Substitutions in a nanobody directed at thioredoxin

The binder covers a patch of thioredoxin, a small redox protein, made up mostly of loops and bordered by helices and a strand.

Target sequence: MLLKTQSMPIEIVKIHSAEEFKQLKSDYSEKILIIDFWAVWCSPCMMFAPVFEKLQKELYKEFIFVKVNVDEVGAIAQEYRITGIPTTLFIKNDKVIHKVVGAVNEDHLRRVLEKLRSFT

Starting nanobody: QVQLQESGGGSVQAGGSLKLSCAASGRTSGIALMGWFRQAPGQDREFVATITIGGFTVYADSVKGRFTISRDNAKNTGYLQMNSLKPEDTAVYYCAADGNRWDLIGDDYDYWGQGTQVTVSS

Co-folded model of the target and the binder:
């Protein structure tokens, strides 16, 4: 059986439906998905966005960076019981392997990613 | 400033229903979050439900499936439909509103109503 290999996304993946998210998890099941849950009115989310974008530009070959607007696709946020935003989830093999609540700085997020490299 | 006024409280028998309303007035254009909290005598104030301007909802486990939060953005009014009421739901219910917070379940909202009593008898 030939396994399908997907190229890594170059850009942040913006999810607009539960169906898109399900497909993304299937396509990249063996990769770590890093998911930013956010909303337009959330000032801490706006402060966190540059940190997320910077790390995506540096690390897109290693991790899949994803954004989910809770007001657009609330079903996904409800599935993961999101109670605060921004929240960053880390998913591999359809399992949450780590969760960060709040607008963390770059050093904090880098330390989390270094720890999670042992899952790859 | 934002003022919040609750209504719809009262007394019901266990198994009954009530619908609470929270009318916001003043500078309401910035209300991204509306929430409901409750406080029974001698207890800490407890989270009940929150709703975002985009309609995302969060519920306390103790009310999930029985309570429904909603809002009418055109009327600047939030609602809490409370079904299958139990004696332990007896409390003063407070409406809260905020424009800019990360914590959807915390009780440090900027604006609060004065509360409305809900009493559920067995």
């Amino acid at each position: 059986m030939l396994l399908k290999t997907q190229s890594m996304p170059i850009e942040i993946v913006k999810i607009h439906s539960a169906e898109e998210f399900k497909q993304l998890k299937s396509d990249y099941s063996e990769k770590i998905l890093i998911i930013d849950f956010w909303a337009v009115w959330c000032s801490p989310c706006m402060m966190f966005a540059p940190v997320f974008e910077k790390l995506q530009k540096e690390l897109y070959k290693e991790f899949i960076f994803v954004k989910v607007n809770v007001d657009e696709v609330g079903a996904i946020a409800q599935e993961y019981r999101i109670t605060g935003i921004p929240t960053t989830l880390f998913i591999k093999n359809d399992k949450v392997i780590h969760k960060v609540v709040g607008a963390v700085n770059e050093d904090h997020l880098r330390r989390v990613l270094e720890k999670l490299r042992s899952f790859t | 400033q934002v003022q919040l006024q609750e209504s719809g409280g009262g007394s019901v028998q266990a198994g009954g229903s009530l619908k609470l309303s929270c009318a916001a007035s003043g500078r309401t254009s910035g209300i991204a979050l509306m929430g409901w909290f409750r406080q029974a005598p001698g207890q800490d104030r407890e989270f009940v439900a929150t709703i975002t301007i985009g309609g995302f909802t969060v519920y306390a486990d103790s009310v999930k499936g029985r309570f429904t939060i909603s809002r009418d953005n055109a009327k600047n009014t939030g609602y809490l439909q409370m079904n299958s009421l139990k004696p332990e739901d007896t409390a003063v219910y407070y409406c809260a509103a905020d424009g800019n917070r990360w914590d959807l379940i915390g009780d440090d909202y900027d604006y609060w109503g004065q509360g409305t009593q809900v009493t559920v008898s067995s």

Numbering is sequential along each chain and follows no antibody scheme. At the start, binder A32 and L33 (CDR1) and T52 and I53 (CDR2) gather around target W41. Binder F56 lies against target V70, G74, A77 and Q78, while CDR3 runs along the target's T83–I85 loop.

All structures and effects here are computed, and none has been confirmed by experiment. Each step modifies the best design so far, called the template.

Step 1. Predicted binding after I105Y is far worse than that of the template. In CDR3, the isoleucine rests against target T83, but the tyrosine variant cannot be placed on the target with confidence. The ring may be too bulky here, though there are no reliable contacts to show it.

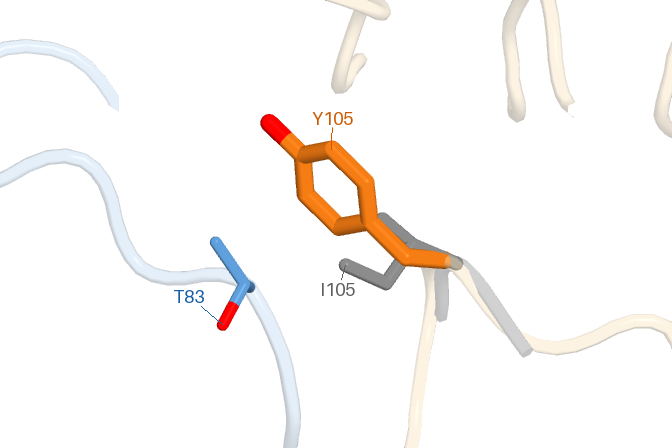
I105Y beside target T83, with the old side chain in gray, the new one in orange and target residues in blue. These views use one predicted model apiece and draw its polar contacts as dashes; the discussion ignores those that don't recur across predictions.

Step 2. Applied to the template, L104F is predicted to favor binding. Phenylalanine keeps this CDR3 position's backbone hydrogen bond to target T83 and its packing against T83 and G84, and also reaches W41 and I85. The larger nonpolar ring appears to bridge the tryptophan and the loop. This variant becomes the template.

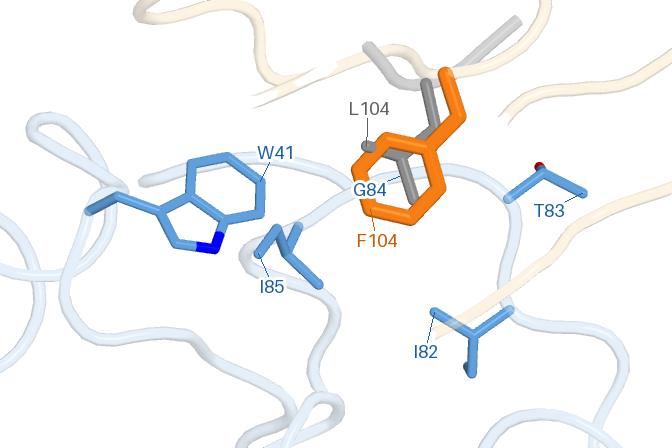
L104F with target W41 and I82–I85.

Step 3. Together, L33P and W102L render the binder much less potent in the prediction. In CDR1, proline still touches target W41. In CDR3, leucine meets target P44 but gives up the tryptophan's backbone bond to I85 and contact with V101. Binder I53 leaves target W41, while binder G54 gains a backbone bond to target D71. Losing the I85 bond may matter, but neither substitution is isolated. Both are dropped.

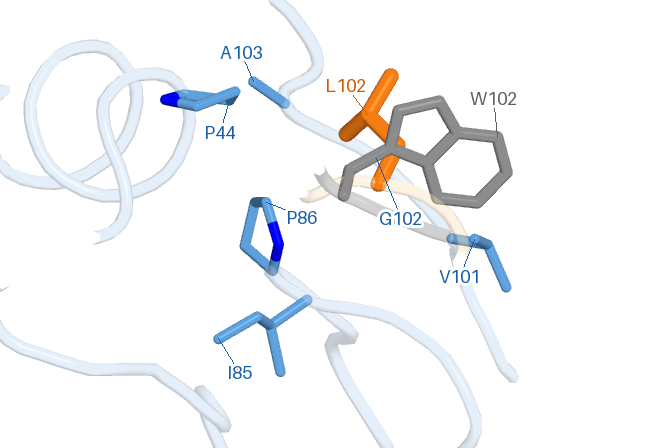
W102L with target P44, I85, P86 and V101–A103.

Step 4. The binder carrying W102T and I105T outperforms the template in modelled binding. T102 loses contact with target V101 but keeps the backbone bond to I85. T105 still sits against target T83, now joined by binder V58. Large side chains seem unnecessary at these two positions, although the gain cannot be assigned to either. Both enter the template.

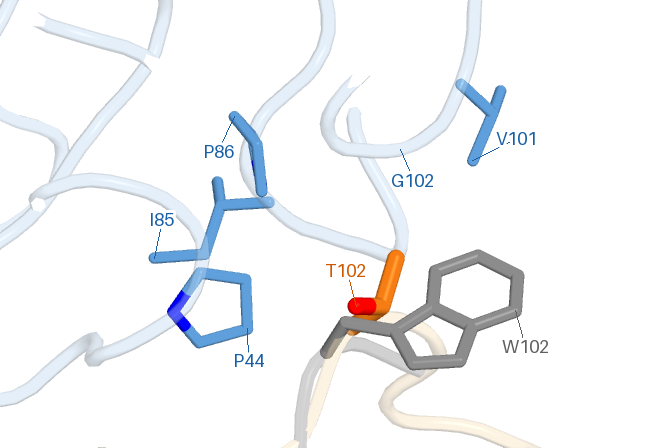
W102T with target P44, I85, P86, V101 and G102.

Step 5. The takeaway for T102Y is that predicted binding holds steady. Tyrosine preserves the backbone bond to target I85 and adds packing against target I85 and G102, with no evident benefit. This suggests that the main chain matters more here than side-chain size. The template keeps threonine.

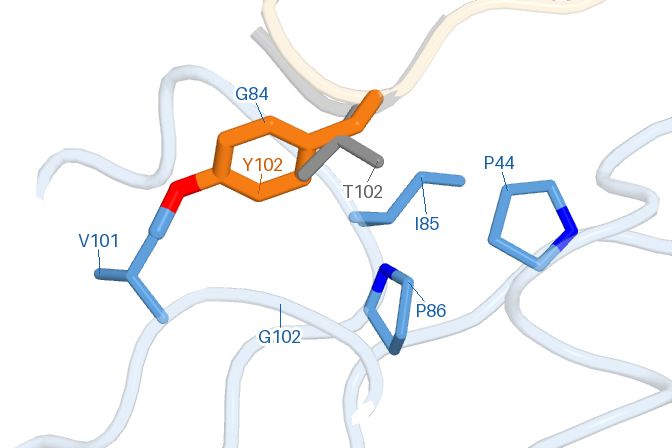
T102Y with target P44, G84–P86, V101 and G102.

Step 6. Computed binding after R101S is better than that of the template. The CDR3 arginine only grazes target W41 and I85. Serine packs against W41 and makes two hydrogen bonds to the I85 backbone, one from its own main chain. Its small polar side chain probably lets the loops meet closely, outweighing the loss of binder N100's bond to the target S43 backbone. S101 is carried forward.

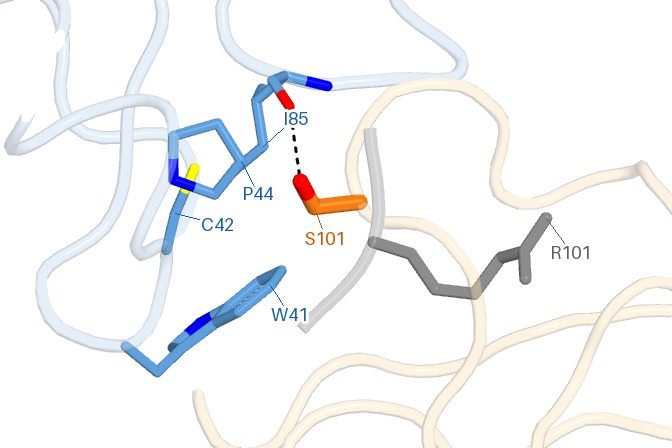
R101S with target W41, C42, P44 and I85.

Step 7. Introducing F104E strongly disfavors binding in the model. The phenylalanine spans target W41 and T83–I85, whereas the glutamate variant has no dependable placement. A carboxylate is probably costly to bury against this largely nonpolar surface. F104 stays.

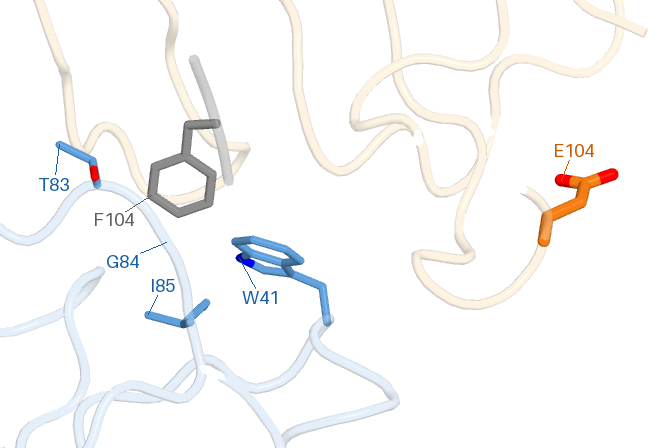
F104E, laid onto the template's pose, with target W41 and T83–I85.

Step 8. T57Y with D103N leaves the binder neither more nor less potent, as predicted. In CDR2, T57 only brushes target Q78 in this template, while tyrosine packs against it and forms a backbone hydrogen bond. In CDR3, N103 is as peripheral to target T83 and G84 as the aspartate. The extra contacts bring no net gain, and neither substitution is kept.

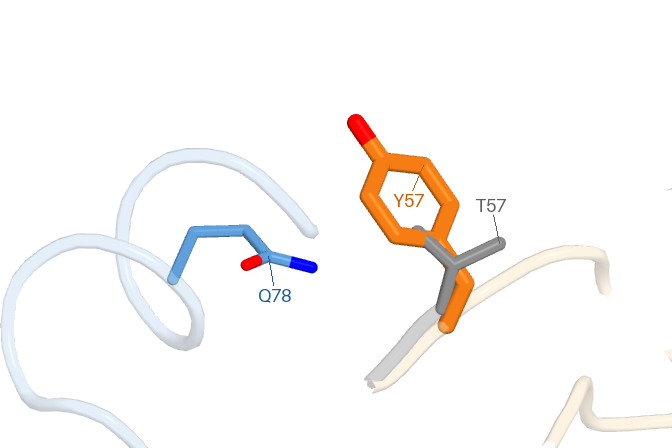
T57Y beside target Q78.

Step 9. With F104S and T105R, the binder is expected to underperform the template by a wide margin. No trustworthy complex emerges. Serine removes the ring that covers target W41 and T83–I85, and arginine puts a long charged chain where threonine meets target T83. Either could be responsible, and both are discarded.

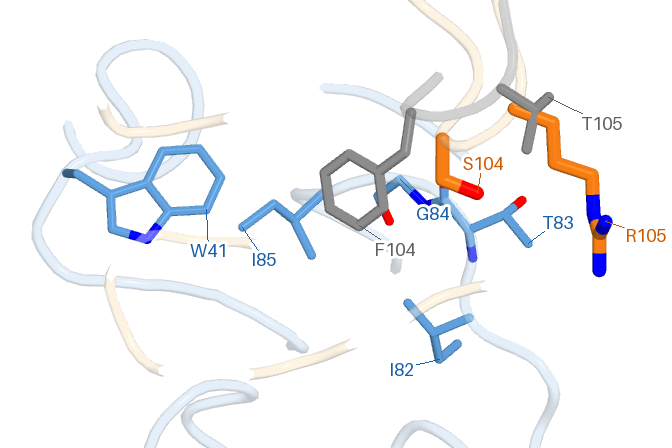
F104S and T105R, laid onto the template's pose, with target W41 and I82–I85.

Step 10. For D103E with F104Y, predicted binding deteriorates sharply. The binding geometry is again uncertain. Tyrosine may push a hydroxyl into the nonpolar contact with target W41 and I85, or the longer glutamate may disturb CDR3 near target T83 and G84. The pair cannot separate these possibilities, and the template stands.

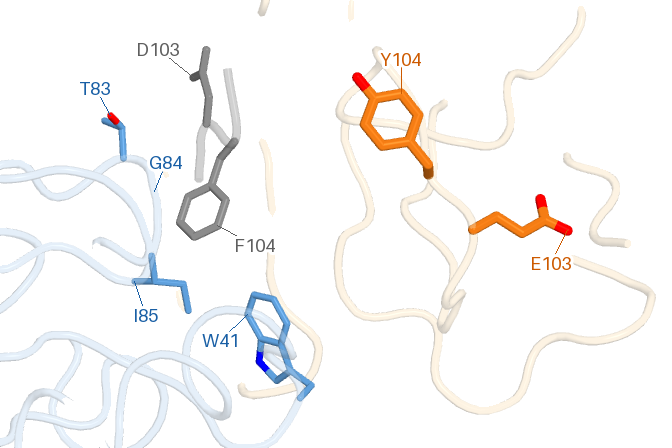
F104Y and D103E, laid onto the template's pose, with target W41 and T83–I85.

Step 11. Modelled binding after G54Y and S101L is far worse than that of the template. In CDR2, tyrosine packs against target W41 and D71, where glycine hardly reaches D71. Leucine loses both of serine's bonds to target I85 and only skims W41 and I85. The binder shifts, and its I53 leaves target W41. Crowding around the tryptophan is plausible, from either substitution. Neither is retained.

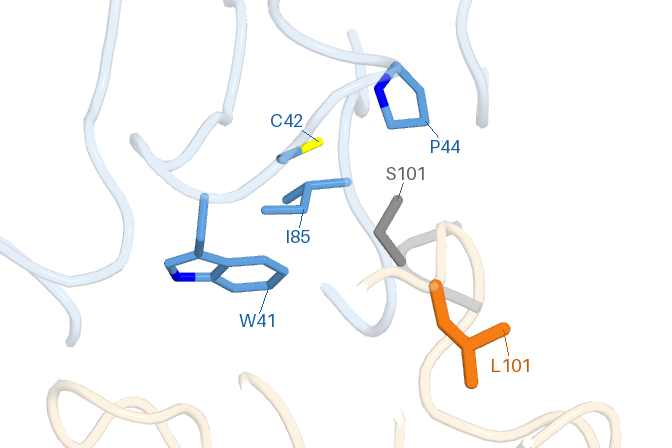
S101L with target W41, C42, P44 and I85.

Step 12. On the template, F56H is predicted to disfavor binding heavily. Histidine still meets target A77 and Q78 and forms hydrogen bonds to Q78 and the I82 backbone, but loses V70 and G74. Binder I53 and T105 lose their packing, while binder G54 and T102 gain contacts with target D71 and P44, respectively. The new polar bonds apparently cannot replace broad nonpolar coverage. F56 remains.

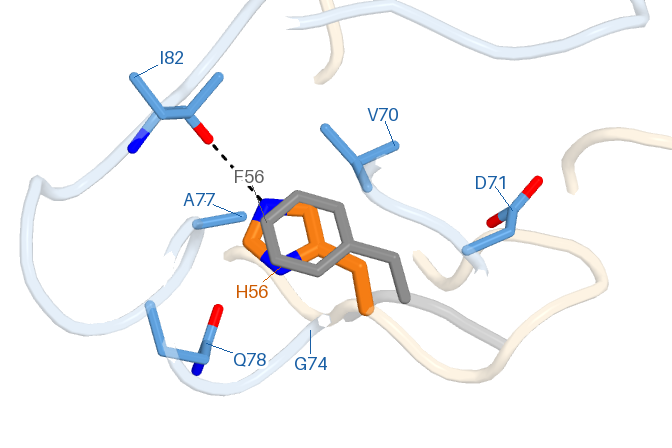
F56H with target V70, D71, G74, A77, Q78 and I82.

Step 13. D103L renders the binder far less potent by computation. Both side chains make only glancing contact with target T83 and G84, so the contacts do not explain the drop. Since asparagine is tolerated in step 8, a short polar residue may help CDR3 hold its shape. The aspartate is kept.

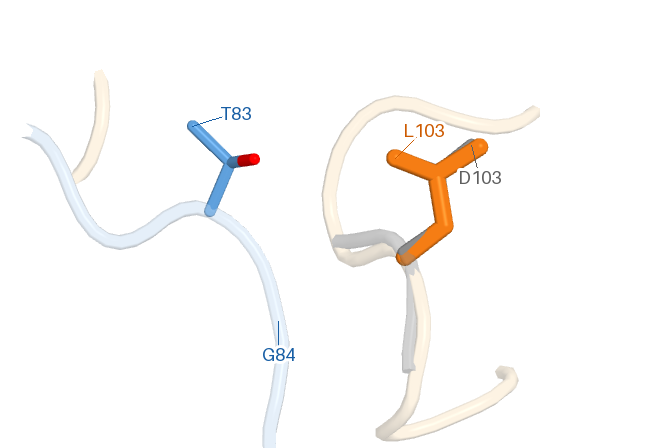
D103L beside target T83 and G84.

Step 14. The variant with V58I and S101A underperforms the template in predicted binding. In CDR2, isoleucine meets target T83 as valine does. Alanine loses both bonds to target I85 and most contact with W41, although binder T102 gains packing on target P44 and I85. The missing hydroxyl is a likely cause, but V58I may contribute. The template is unchanged.

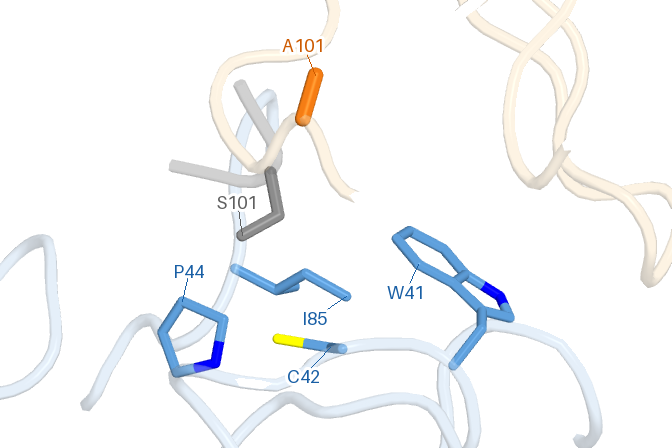
S101A with target W41, C42, P44 and I85.

Step 15. The result for T52M is that computed binding deteriorates greatly. Methionine still packs against target W41 but cannot make threonine's hydrogen bond to D71. Binder G54 gains a backbone bond to target D71, and binder V58 loses target T83. A short hydroxyl-bearing side chain seems better suited to this spot between a ring and a carboxylate. T52 stays.

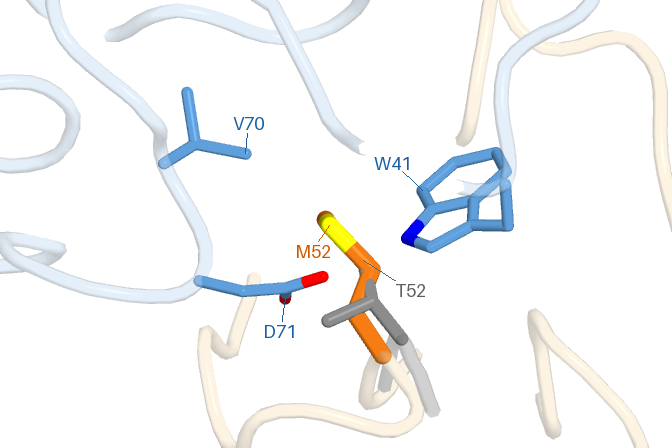
T52M with target W41, V70 and D71.

Step 16. Expected binding after G54N is worse than that of the template. Asparagine adds packing and a hydrogen bond to target D71, so the contacts alone do not account for the decline. Glycine may permit a CDR2 backbone shape that other residues strain, and it is retained.

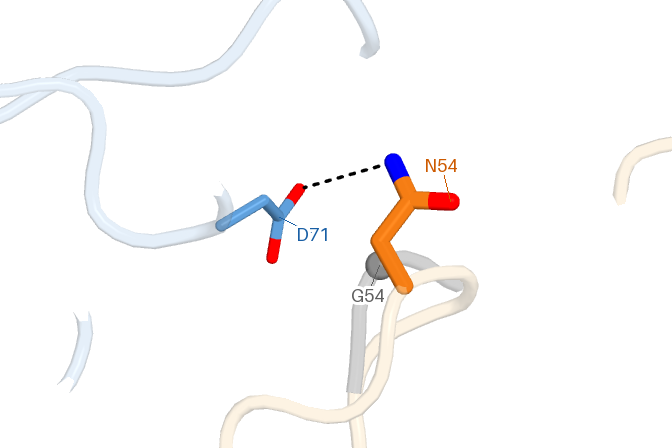
G54N beside target D71.

Step 17. Applied together, I53P and F56V strongly disfavor predicted binding. Proline maintains contact with target W41, while valine keeps V70 and G74 but falls short of A77 and Q78. Binder T105 loses target T83, and binder G54 gains a backbone bond to target D71. Reduced coverage and a constrained CDR2 are both possible causes. Neither substitution is adopted.

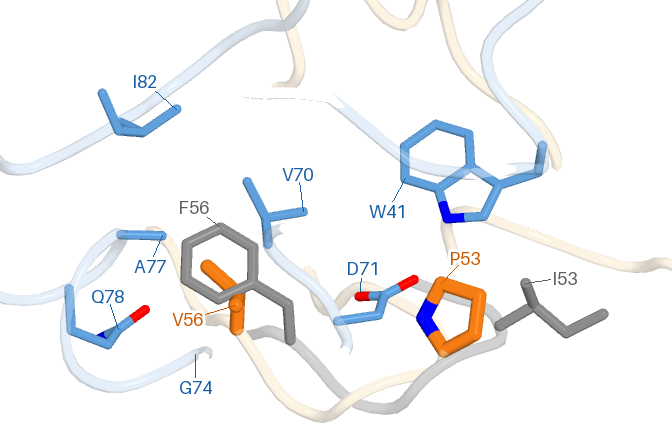
F56V and I53P with target W41, V70, D71, G74, A77, Q78 and I82.

The best design is the template from step 6, carrying R101S, W102T, L104F and I105T. Its predicted binding is far better than that of the starting nanobody, and its interface is modelled with confidence.

Final nanobody: QVQLQESGGGSVQAGGSLKLSCAASGRTSGIALMGWFRQAPGQDREFVATITIGGFTVYADSVKGRFTISRDNAKNTGYLQMNSLKPEDTAVYYCAADGNSTDFTGDDYDYWGQGTQVTVSS

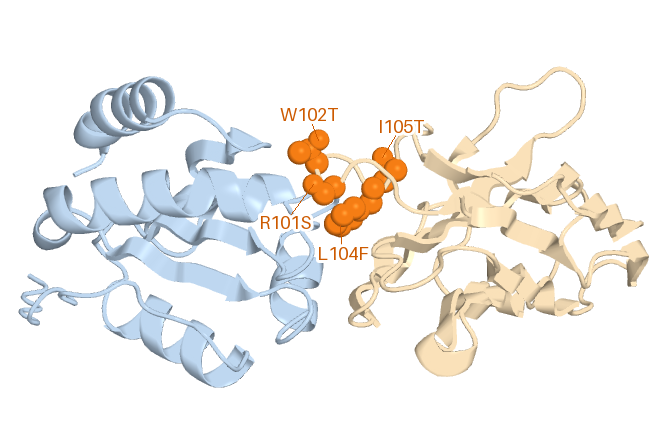
The final complex, with the target in pale blue, the binder in pale orange and side chains that differ from the start as orange spheres.

Against this target, the predictions favor a binder that surrounds W41 and pairs with the backbone of the T83–I85 loop. Binder A32, L33, T52, I53, S101 and F104 enclose the tryptophan, and binder positions 101, 102 and 104 bond to the loop. Phenylalanine is preferred at binder 104, to bridge these two features, and at 56, to cover the target from V70 to Q78. Small hydroxyl side chains suit binder 52, facing target D71, and 101, facing target I85. Binder 102 accepts threonine or tyrosine with its backbone bond intact, while V58 and a compact residue at 105 rest against target T83.

The predictions also favor keeping glycine at binder 54 and a short polar residue at 103. They argue against an acidic side chain at 104, a bulky ring at 105, leucine at 103, and trading nonpolar coverage at 56 for hydrogen bonds. Added contacts alone do not ensure better predicted binding.